# Changing a nanobody against a DUF3846 domain-containing protein

The nanobody covered a patch of its target, a DUF3846 domain-containing protein, formed by a short stretch of strand and neighbouring loops. This surface offered exposed backbone, aromatic and aliphatic side chains, and several acidic residues.

Target sequence: MKVVYVEPNKVAEIRNIDSGLKSMQKVVGGYIEAIYPFSDPVAIICNEEGKINSLELNRGLADDNGDLYEIIAGSFFICLARPDSEDFEGLTDELASKYLEIFKYPEVFMMENRKLVSLKWGKN

Starting nanobody: EVQLVESGGGLVQAGESLRLSCAASGSISRRSWMGWYRQPPGKQREGVAAINFLGHTWYAESVKGRFAISKANAKNTVYLQMNSLRPEDTAVYYCKVNLSVYNYWGQGTQVTVSS

The predicted pose of the binder on its target:
């Protein structure tokens, strides 16, 4: 299945992975969890224990005000999560291109005025 | 465990409106979508509308502009307002919660739209 694959400190990429729980667990390096932060029928699949196991911080999720509400630790990917399916599926080319751009550049995180903020690196 | 209770189904005439409610017994978080799905007679179950914790919505093309999904986070409740109902909207409507990698379904409520 086609996914957008995101590693810490690396530019995001489109990758094909095998479907199924074992493949997804191998990609994130542990037990998986899913997050649904977008209006599109997609899921972020990440390591359930990434922060507990002190995995490297990867990308932030921000609300409409630009305030971070989530930081994903470790490698993650985005896949299709259709409302009428119980299975995760490969992205369409359109969705893959969209989310590749959203997560393209690696981020660094710092405290600024007692707020956690992120800065993208490698953006032109 | 999440338990889901649907209400608001029934028999109506084409062009009329109905409002479905779904109450969830568990906490809803950024790791969840709540949604409405339907199974028309003799057909596979299909997605209708969904909403996440932040209020982002999704709609099937067949219902855009006619149906509206909303939520009351304090009550863990999701509503489906169905306007301009058509006979093809006749189905059993199910509430669903996608909590992380787990799916929880209600028992369904019948909606019948007569011409």
């Amino acid at each position: 299945m086609k996914v957008v694959y995101v590693e810490p400190n690396k530019v995001a990429e489109i990758r094909n992975i095998d479907s199924g729980l074992k493949s997804m667990q191998k990609v994130v390096g542990g037990y998986i969890e899913a997050i649904y932060p977008f209006s599109d029928p997609v899921a972020i699949i990440c390591n359930e224990e990434g922060k507990i196991n002190s995995l490297e911080l990867n990308r932030g999720l921000a609300d409409d005000n630009g305030d971070l509400y989530e930081i994903i630790a470790g490698s993650f990917f985005i896949c299709l999560a259709r409302p009428d399916s119980e299975d995760f599926e490969g992205l369409t080319d359109e969705l893959a291109s969209k989310y590749l751009e959203i997560f393209k550049y690696p981020e660094v995180f710092m405290m600024e005025n007692r707020k956690l903020v992120s800065l993208k690196w490698g953006k032109n | 465990e999440v338990q889901l209770v649907e209400s608001g189904g029934g028999l109506v005439q084409a062009g009329e409106s109905l409002r479905l409610s779904c109450a969830a017994s568990g906490s809803i978080s950024r790791r969840s979508w709540m949604g409405w799905y339907r199974q028309p007679p003799g057909k596979q179950r299909e997605g209708v509308a969904a909403i996440n914790f932040l209020g982002h919505t999704w709609y099937a093309e067949s219902v855009k502009g006619r149906f509206a999904i909303s939520k009351a986070n304090a009550k863990n409740t999701v509503y489906l307002q169905m306007n301009s109902l058509r006979p093809e909207d006749t189905a059993v409507y199910y509430c669903k919660v996608n909590l992380s990698v787990y799916n929880y379904w209600g028992q369904g409520t019948q909606v019948t739209v007569s011409s």

All structures and outcomes were computed rather than measured, with each change judged from a predicted interface. Numbering runs sequentially along each chain rather than by an antibody scheme, and residues belong to the binder unless marked as the target's. Each design was made from the current lead, the best sequence up to that point.

## Glutamine in place of Asn98, isoleucine in place of Val101

These changes seemed to leave predicted affinity where it was. Both lengthened a side chain in CDR3, the third binding loop. Gln98 kept the packing against target Tyr36 and added a hydrogen bond to it, while Ile101 lay against target Ile32 and Phe88 as valine had. The starting sequence remained the current lead.

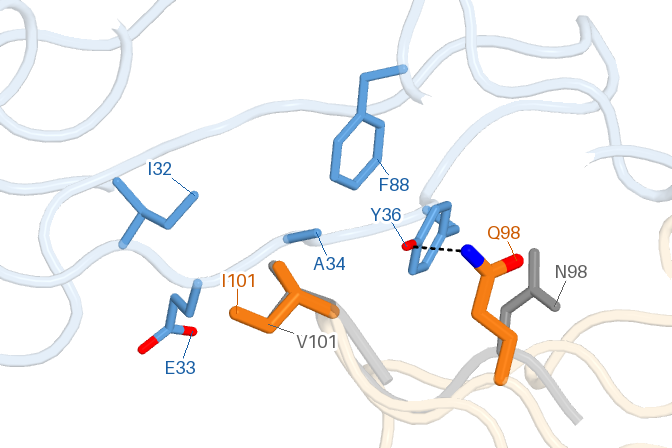
Gln98 and Ile101 near target Ile32, Tyr36 and Phe88, with old side chains gray, new ones orange and target residues blue. In every panel, a dashed line is a polar contact in that particular model; the discussion ignores those that don't recur across predictions.

## Tyrosine in place of Arg30, arginine in place of Trp58, aspartate in place of Ser100

This design was predicted to perform worse than the current lead. Arg30 had rested on target Tyr69 and Trp58 on target Pro83, while Ser100 had hydrogen-bonded to target Ala34 and Tyr36. The variant could not be placed reliably. Aspartate may have suited the acidic surface poorly, but its effect was not isolated.

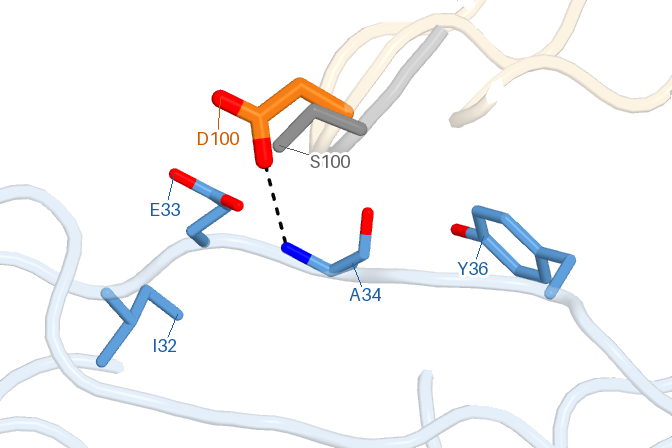
Aspartate in place of Ser100, near target Glu33, Ala34 and Tyr36.

## Glycine in place of both Arg30 and Ser32

With these CDR1 changes, predicted binding improved, and the design became the current lead. Position 30 gave up its contact with target Tyr69, and position 32 still only grazed target Tyr36. The gains came nearby: Arg31 formed a backbone-to-backbone hydrogen bond with target Tyr36, and Phe53 settled against target Ile35 and Tyr36. Glycine permits backbone angles that other residues resist, so the pair may have let the loop fit more closely.

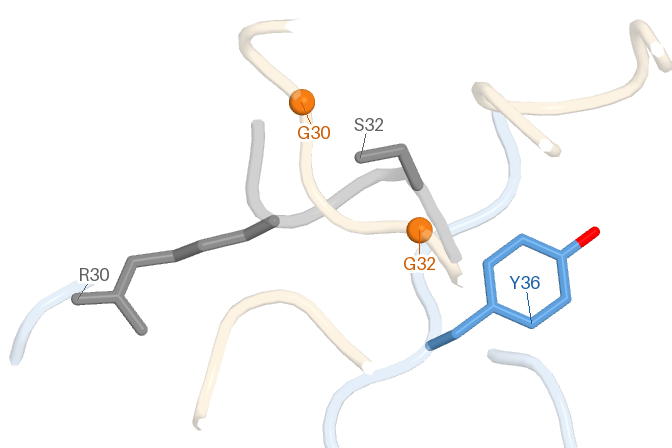
Gly30 and Gly32 with target Tyr36, the old binder laid onto the new pose.

## Phenylalanine in place of Arg31, alanine in place of Val101

Modelled binding deteriorated sharply relative to the current lead. Arg31 had packed against target Ile35 and Tyr69, and Val101 against target Ile32 and Phe88. No dependable arrangement emerged for the variant. Alanine was plausibly too small to cover its hydrophobic partners, although either change could have contributed.

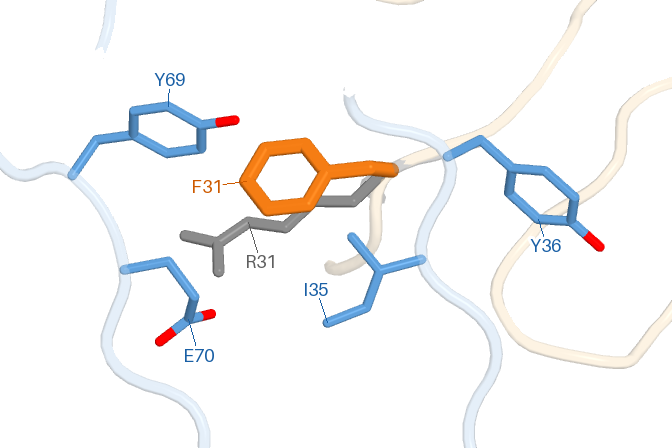
Phenylalanine in place of Arg31, near target Ile35, Tyr36 and Tyr69.

## Valine in place of Arg31, arginine in place of Asn98

The predicted complex was about as tight as that of the current lead, and neither change was kept. Val31 made no lasting contact. Arg98 still lay against target Tyr36, but its hydrogen bonding moved to the backbone of target Ser85 and Glu86. The binder shifted: Trp33, Asn52 and Phe53 lost contacts around target Ile35 and Tyr36, while framework Tyr37 gained bonds to the backbone of target Asp84 and Ser85. Gains and losses apparently balanced.

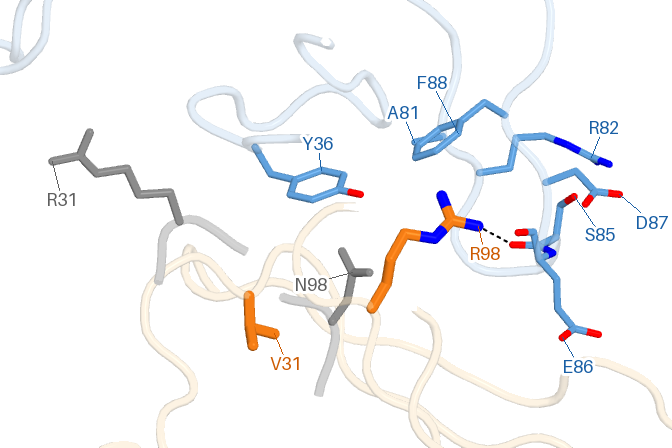
Val31 and Arg98, shown with target Tyr36, Ser85 and Glu86.

## Valine in place of Leu54, lysine in place of Asn103

With these swapped in, the nanobody became a much weaker predicted binder. In CDR2, Leu54 had packed against target Pro37 and Tyr69, whereas the shorter valine only brushed the proline. His56 also lost its contact with target Phe38. Lys103 kept the packing against target Glu86 and added a bond to its backbone, so the CDR2 losses seemed the likelier cause.

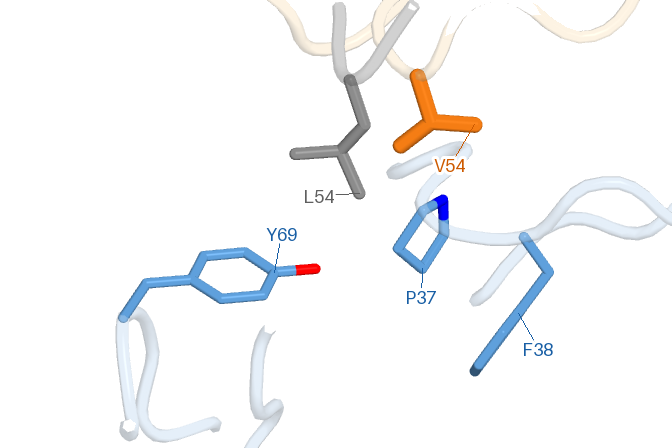
Valine in place of Leu54, near target Pro37, Phe38 and Tyr69.

## Threonine in place of His56, methionine in place of Asn98

This pair appeared to leave computed affinity far lower. His56 had touched target Phe38 and Ser39, bonding to the latter's backbone, and in the current lead Asn98 hydrogen-bonded to target Tyr36. Methionine is a poor hydrogen-bond partner, but the variant's position was too uncertain to show what had been lost.

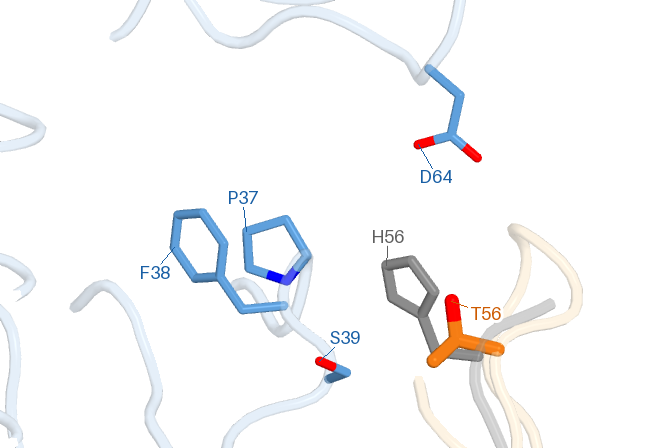
Thr56 near target Phe38 and Ser39, the variant laid onto the earlier design's pose.

## Threonine in place of Asn98, tyrosine in place of Ser100

Against the target, this design was predicted to fare far worse than the current lead. Both original residues had hydrogen-bonded to target Tyr36, and Ser100 also to the backbone of target Ala34. A bulky ring may not have fitted so near the strand, though no trustworthy structure was available to confirm this.

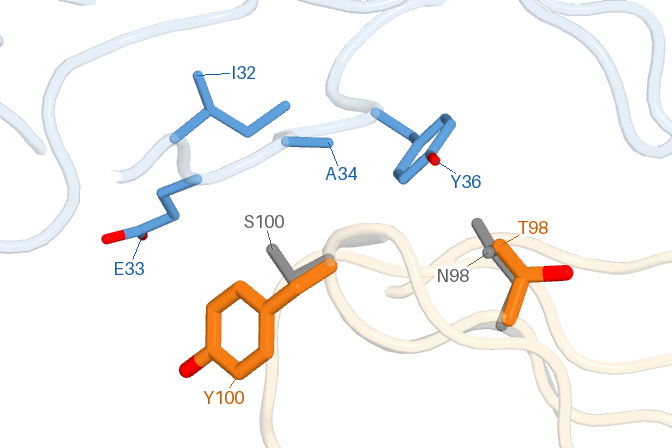
Thr98 and Tyr100 near target Glu33, Ala34 and Tyr36.

## Valine in place of Arg31, glutamine in place of Asn98, asparagine in place of Tyr102

The result was a decline in predicted binding. Val31 lost arginine's contacts, and Gln98 touched target Tyr36 without hydrogen-bonding to it. Position 102 had no consistent contact before or after. As in the earlier Val31 design, Trp33, Asn52 and Phe53 lost contacts around target Ile35 and Tyr36. New contacts from Tyr37, Val101 and Asn103 apparently did not compensate.

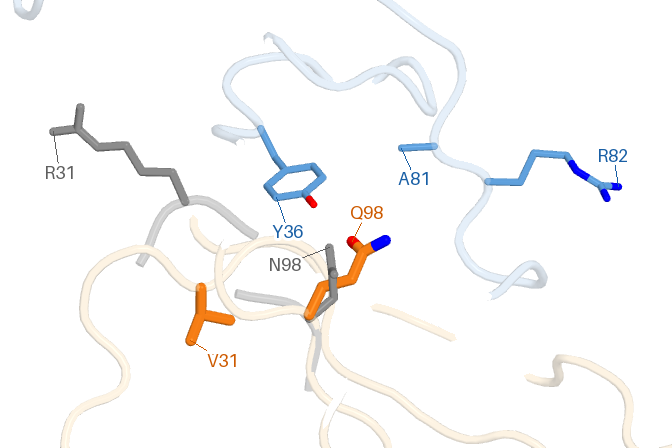
Val31 and Gln98 with target Tyr36, Ala81 and Arg82, the old binder laid onto the new pose.

## Leucine in place of Phe53, proline in place of Leu54, asparagine in place of Ser100

Computed binding weakened relative to the current lead. Phe53 had spanned target Ile35, Tyr36, Pro37 and Tyr69, but leucine held none of them, and Pro54 only skimmed target Pro37. Asn100 preserved serine's hydrogen bonds and added packing against target Glu33. Lost hydrophobic contact in CDR2 was therefore the more plausible explanation.

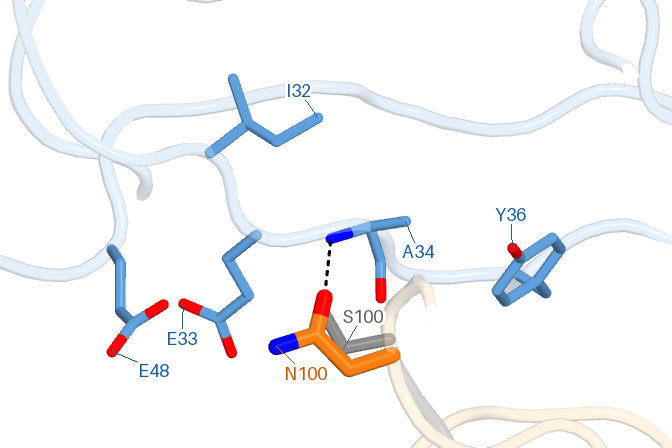
Asparagine in place of Ser100, near target Glu33, Ala34 and Tyr36.

## Alanine in place of Ser100, isoleucine in place of Val101

This complex was expected to be far looser than that of the current lead. Its geometry was unresolved, but alanine lacks the hydroxyl with which serine had bonded to the backbone of target Ala34. Ile101 had been tolerated earlier, albeit in a different sequence, so suspicion fell mainly on Ala100.

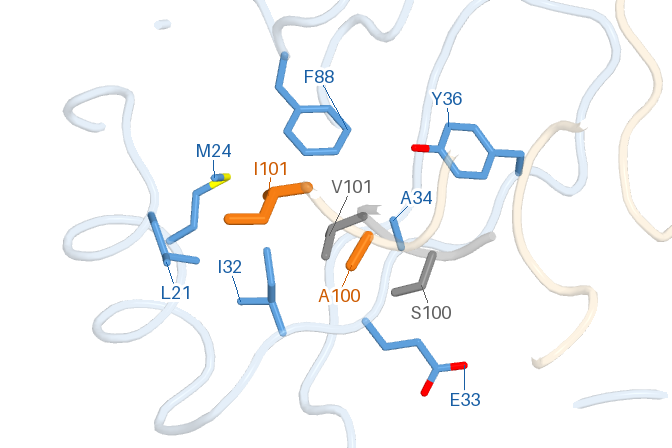
Ala100 and Ile101 near target Ile32, Ala34 and Phe88.

## Lysine in place of Arg31, tryptophan in place of Gly32

Introducing these residues gave a much weaker binder in the prediction. Arg31 had engaged target Ile35, Tyr36 and Tyr69, while Gly32 had scarcely met target Tyr36. The new contacts could not be established. Lysine preserved the charge, so tryptophan's bulk may have mattered more, perhaps by distorting CDR1.

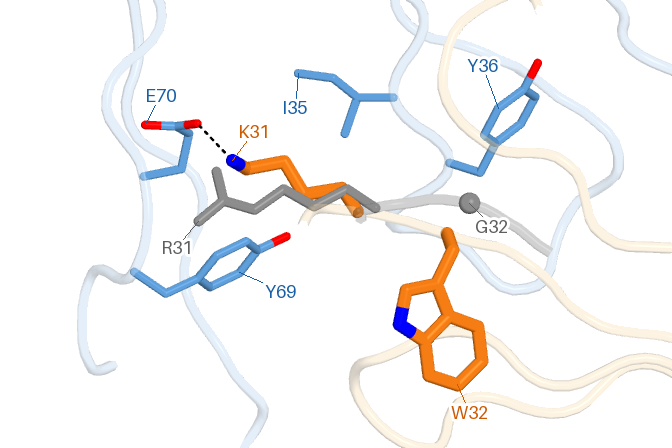
Lys31 and Trp32 near target Ile35, Tyr36 and Tyr69.

## Valine in place of Gly32, phenylalanine in place of Asn52, methionine in place of Asn98

Together, these changes seemed to leave modelled affinity far lower. Both asparagines had hydrogen-bonded to target Tyr36, with Asn52 reaching its backbone. Larger, nonpolar residues may have crowded this region and removed polar partners, but the variant found no convincing placement.

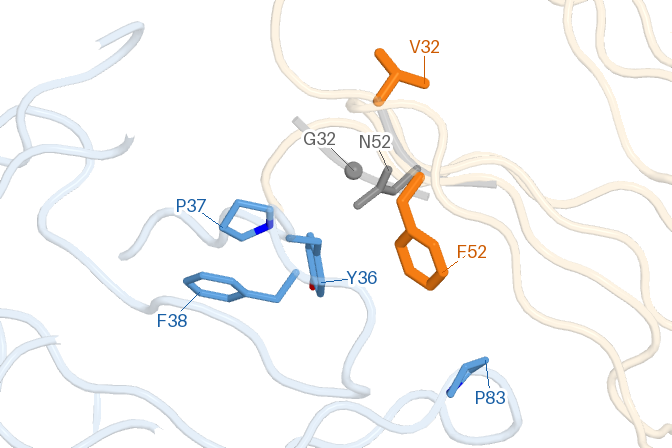
Val32 and Phe52 near target Tyr36, Pro37 and Phe38, the variant laid onto the earlier design's pose.

## Lysine in place of Arg31, tyrosine in place of Ser100, aspartate in place of Asn103

This design performed far worse than the current lead in the prediction, and its contacts remained uncertain. Asn103 had lain against target Glu86, where aspartate would bring like charges together. However, Lys31 and Tyr100 had each appeared in another large decline, so repulsion was only one candidate.

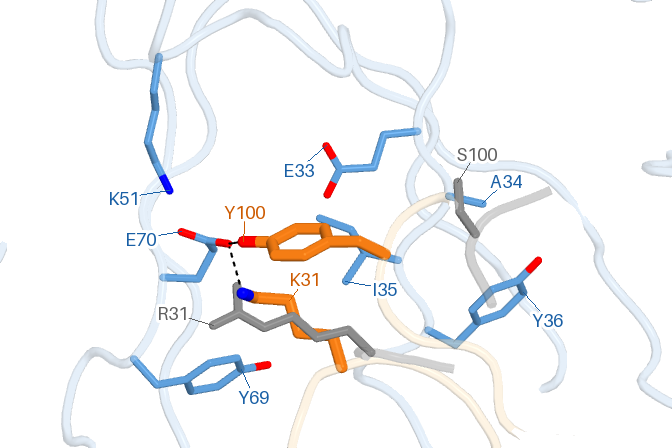
Lys31 and Tyr100 with target Ala34, Tyr36 and Tyr69.

## Leucine in place of Arg31, tyrosine in place of Trp33, leucine in place of Asn103

The upshot was a steep fall in predicted binding. Arg31 and Trp33 had both contacted target Tyr36, and Asn103 had touched target Glu86. With separate parts of the interface altered and no reliable new structure, the contacts did not single out a cause.

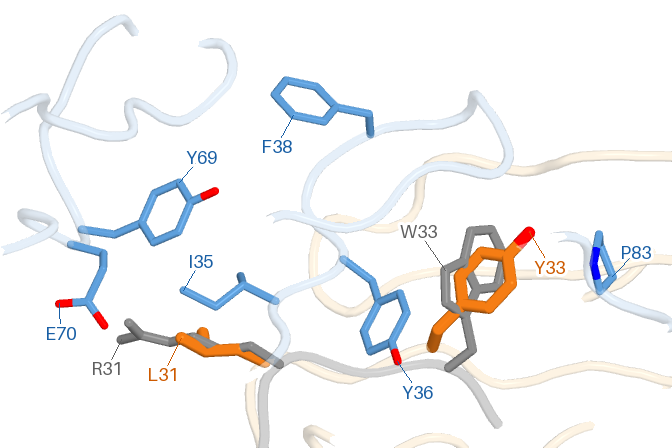
Leu31 and Tyr33 with target Ile35, Tyr36 and Phe38.

## Lysine in place of Gly32, phenylalanine in place of Asn52

Expected binding fell far below that of the current lead, and no clear binding arrangement appeared. Phenylalanine's side chain could not reproduce the bond from Asn52 to the backbone of target Tyr36. Both designs containing Phe52 had also replaced Gly32, however, so the effects could not be separated.

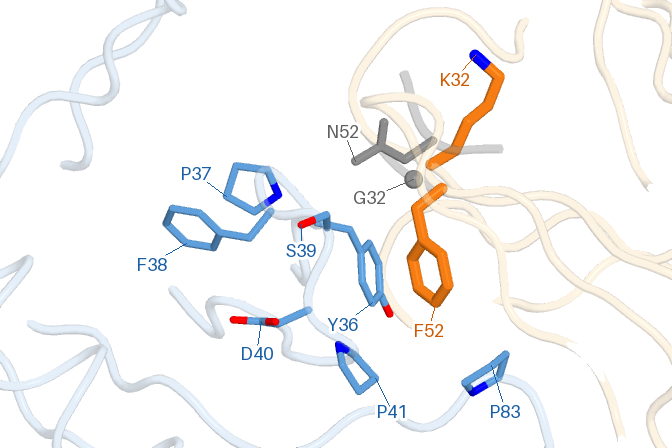
Lys32 and Phe52 near target Tyr36, Phe38 and Ser39.

## Aspartate in place of Asn52, valine in place of Ser100

The resulting complex was predicted to be much looser than that of the current lead. The old side chains had bonded to the backbone of target Tyr36 and Ala34, respectively. Neither replacement normally donates a side-chain hydrogen bond, a plausible explanation that the poorly defined complex could not verify.

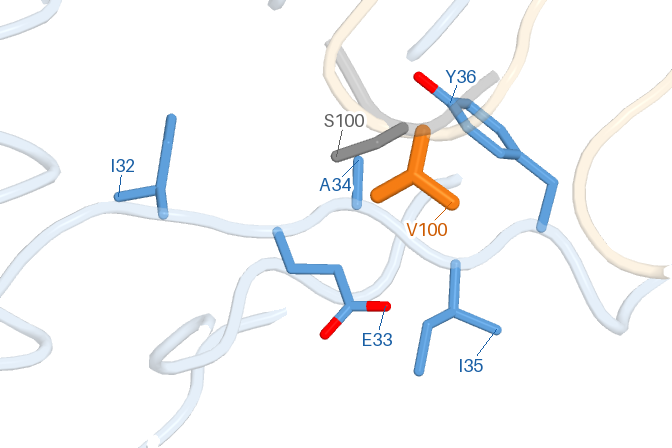
Val100 near target Glu33, Ala34 and Tyr36, the variant laid onto the earlier design's pose.

## Phenylalanine in place of Arg31, threonine in place of His56, isoleucine in place of Val101

With these swapped in, the nanobody became a far stronger predicted binder and the current lead. Phe31 and Thr56 made less contact than their predecessors, only grazing target Tyr36 and Ser39, respectively. Ile101 retained target Ile32 and Phe88 and also reached target Glu33.

Elsewhere, Trp33 left target Tyr36 to pack against target Pro41 and bond to the backbone of target Ala81. Tyr37 exchanged a bond to the backbone of target Pro83 for one to target Asp84, and Asn52 lost its bond to target Tyr36. Each change had appeared before in a design that fared far worse, so the benefit may have arisen from this rearrangement as a whole.

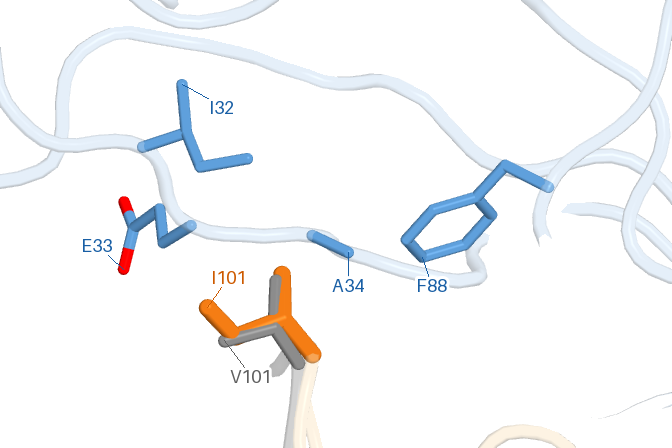
Isoleucine in place of Val101, near target Ile32, Glu33 and Phe88.

## What the target wanted from a binder

The best design overall carried glycine in place of Arg30 and Ser32, phenylalanine in place of Arg31, threonine in place of His56 and isoleucine in place of Val101. Its interface was modelled with confidence, and its predicted binding was far better than at the start.

Final nanobody: EVQLVESGGGLVQAGESLRLSCAASGSISGFGWMGWYRQPPGKQREGVAAINFLGTTWYAESVKGRFAISKANAKNTVYLQMNSLRPEDTAVYYCKVNLSIYNYWGQGTQVTVSS

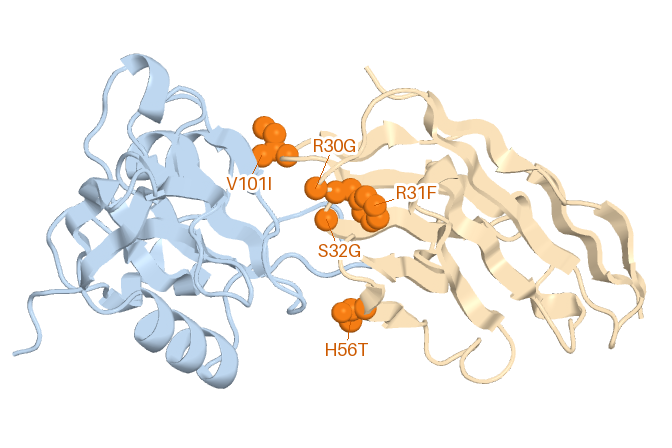
The whole final complex, with the target pale blue, the binder pale orange and side chains that differ from the start as orange spheres.

The predictions favored a small hydrogen-bond donor at position 100, where serine engaged target Ala34 and Tyr36, and a branched hydrophobic residue at 101 against target Ile32 and Phe88. Asn98 bonded to target Tyr36, although glutamine and arginine were tolerated in some combinations.

Aromatic Trp33, Tyr37 and Trp58 held the target loop around Pro83 and Asp84, while Asn103 and Trp105 lay against target Glu86. In the final CDR2, polar Asn52 bonded to the backbone of target Ser39, and hydrophobic Leu54 covered target Phe38 and Ser39. The glycines at 30 and 32 were favored as a pair, and Phe31, Thr56 and Ile101 as a group.

The predictions disfavored designs that replaced Ser100 or Asn52, enlarged Gly32, or shortened Leu54 or Val101, as well as those that altered Trp33 or Asn103. Because every design combined changes, these cautions applied more firmly to the combinations than to any single residue.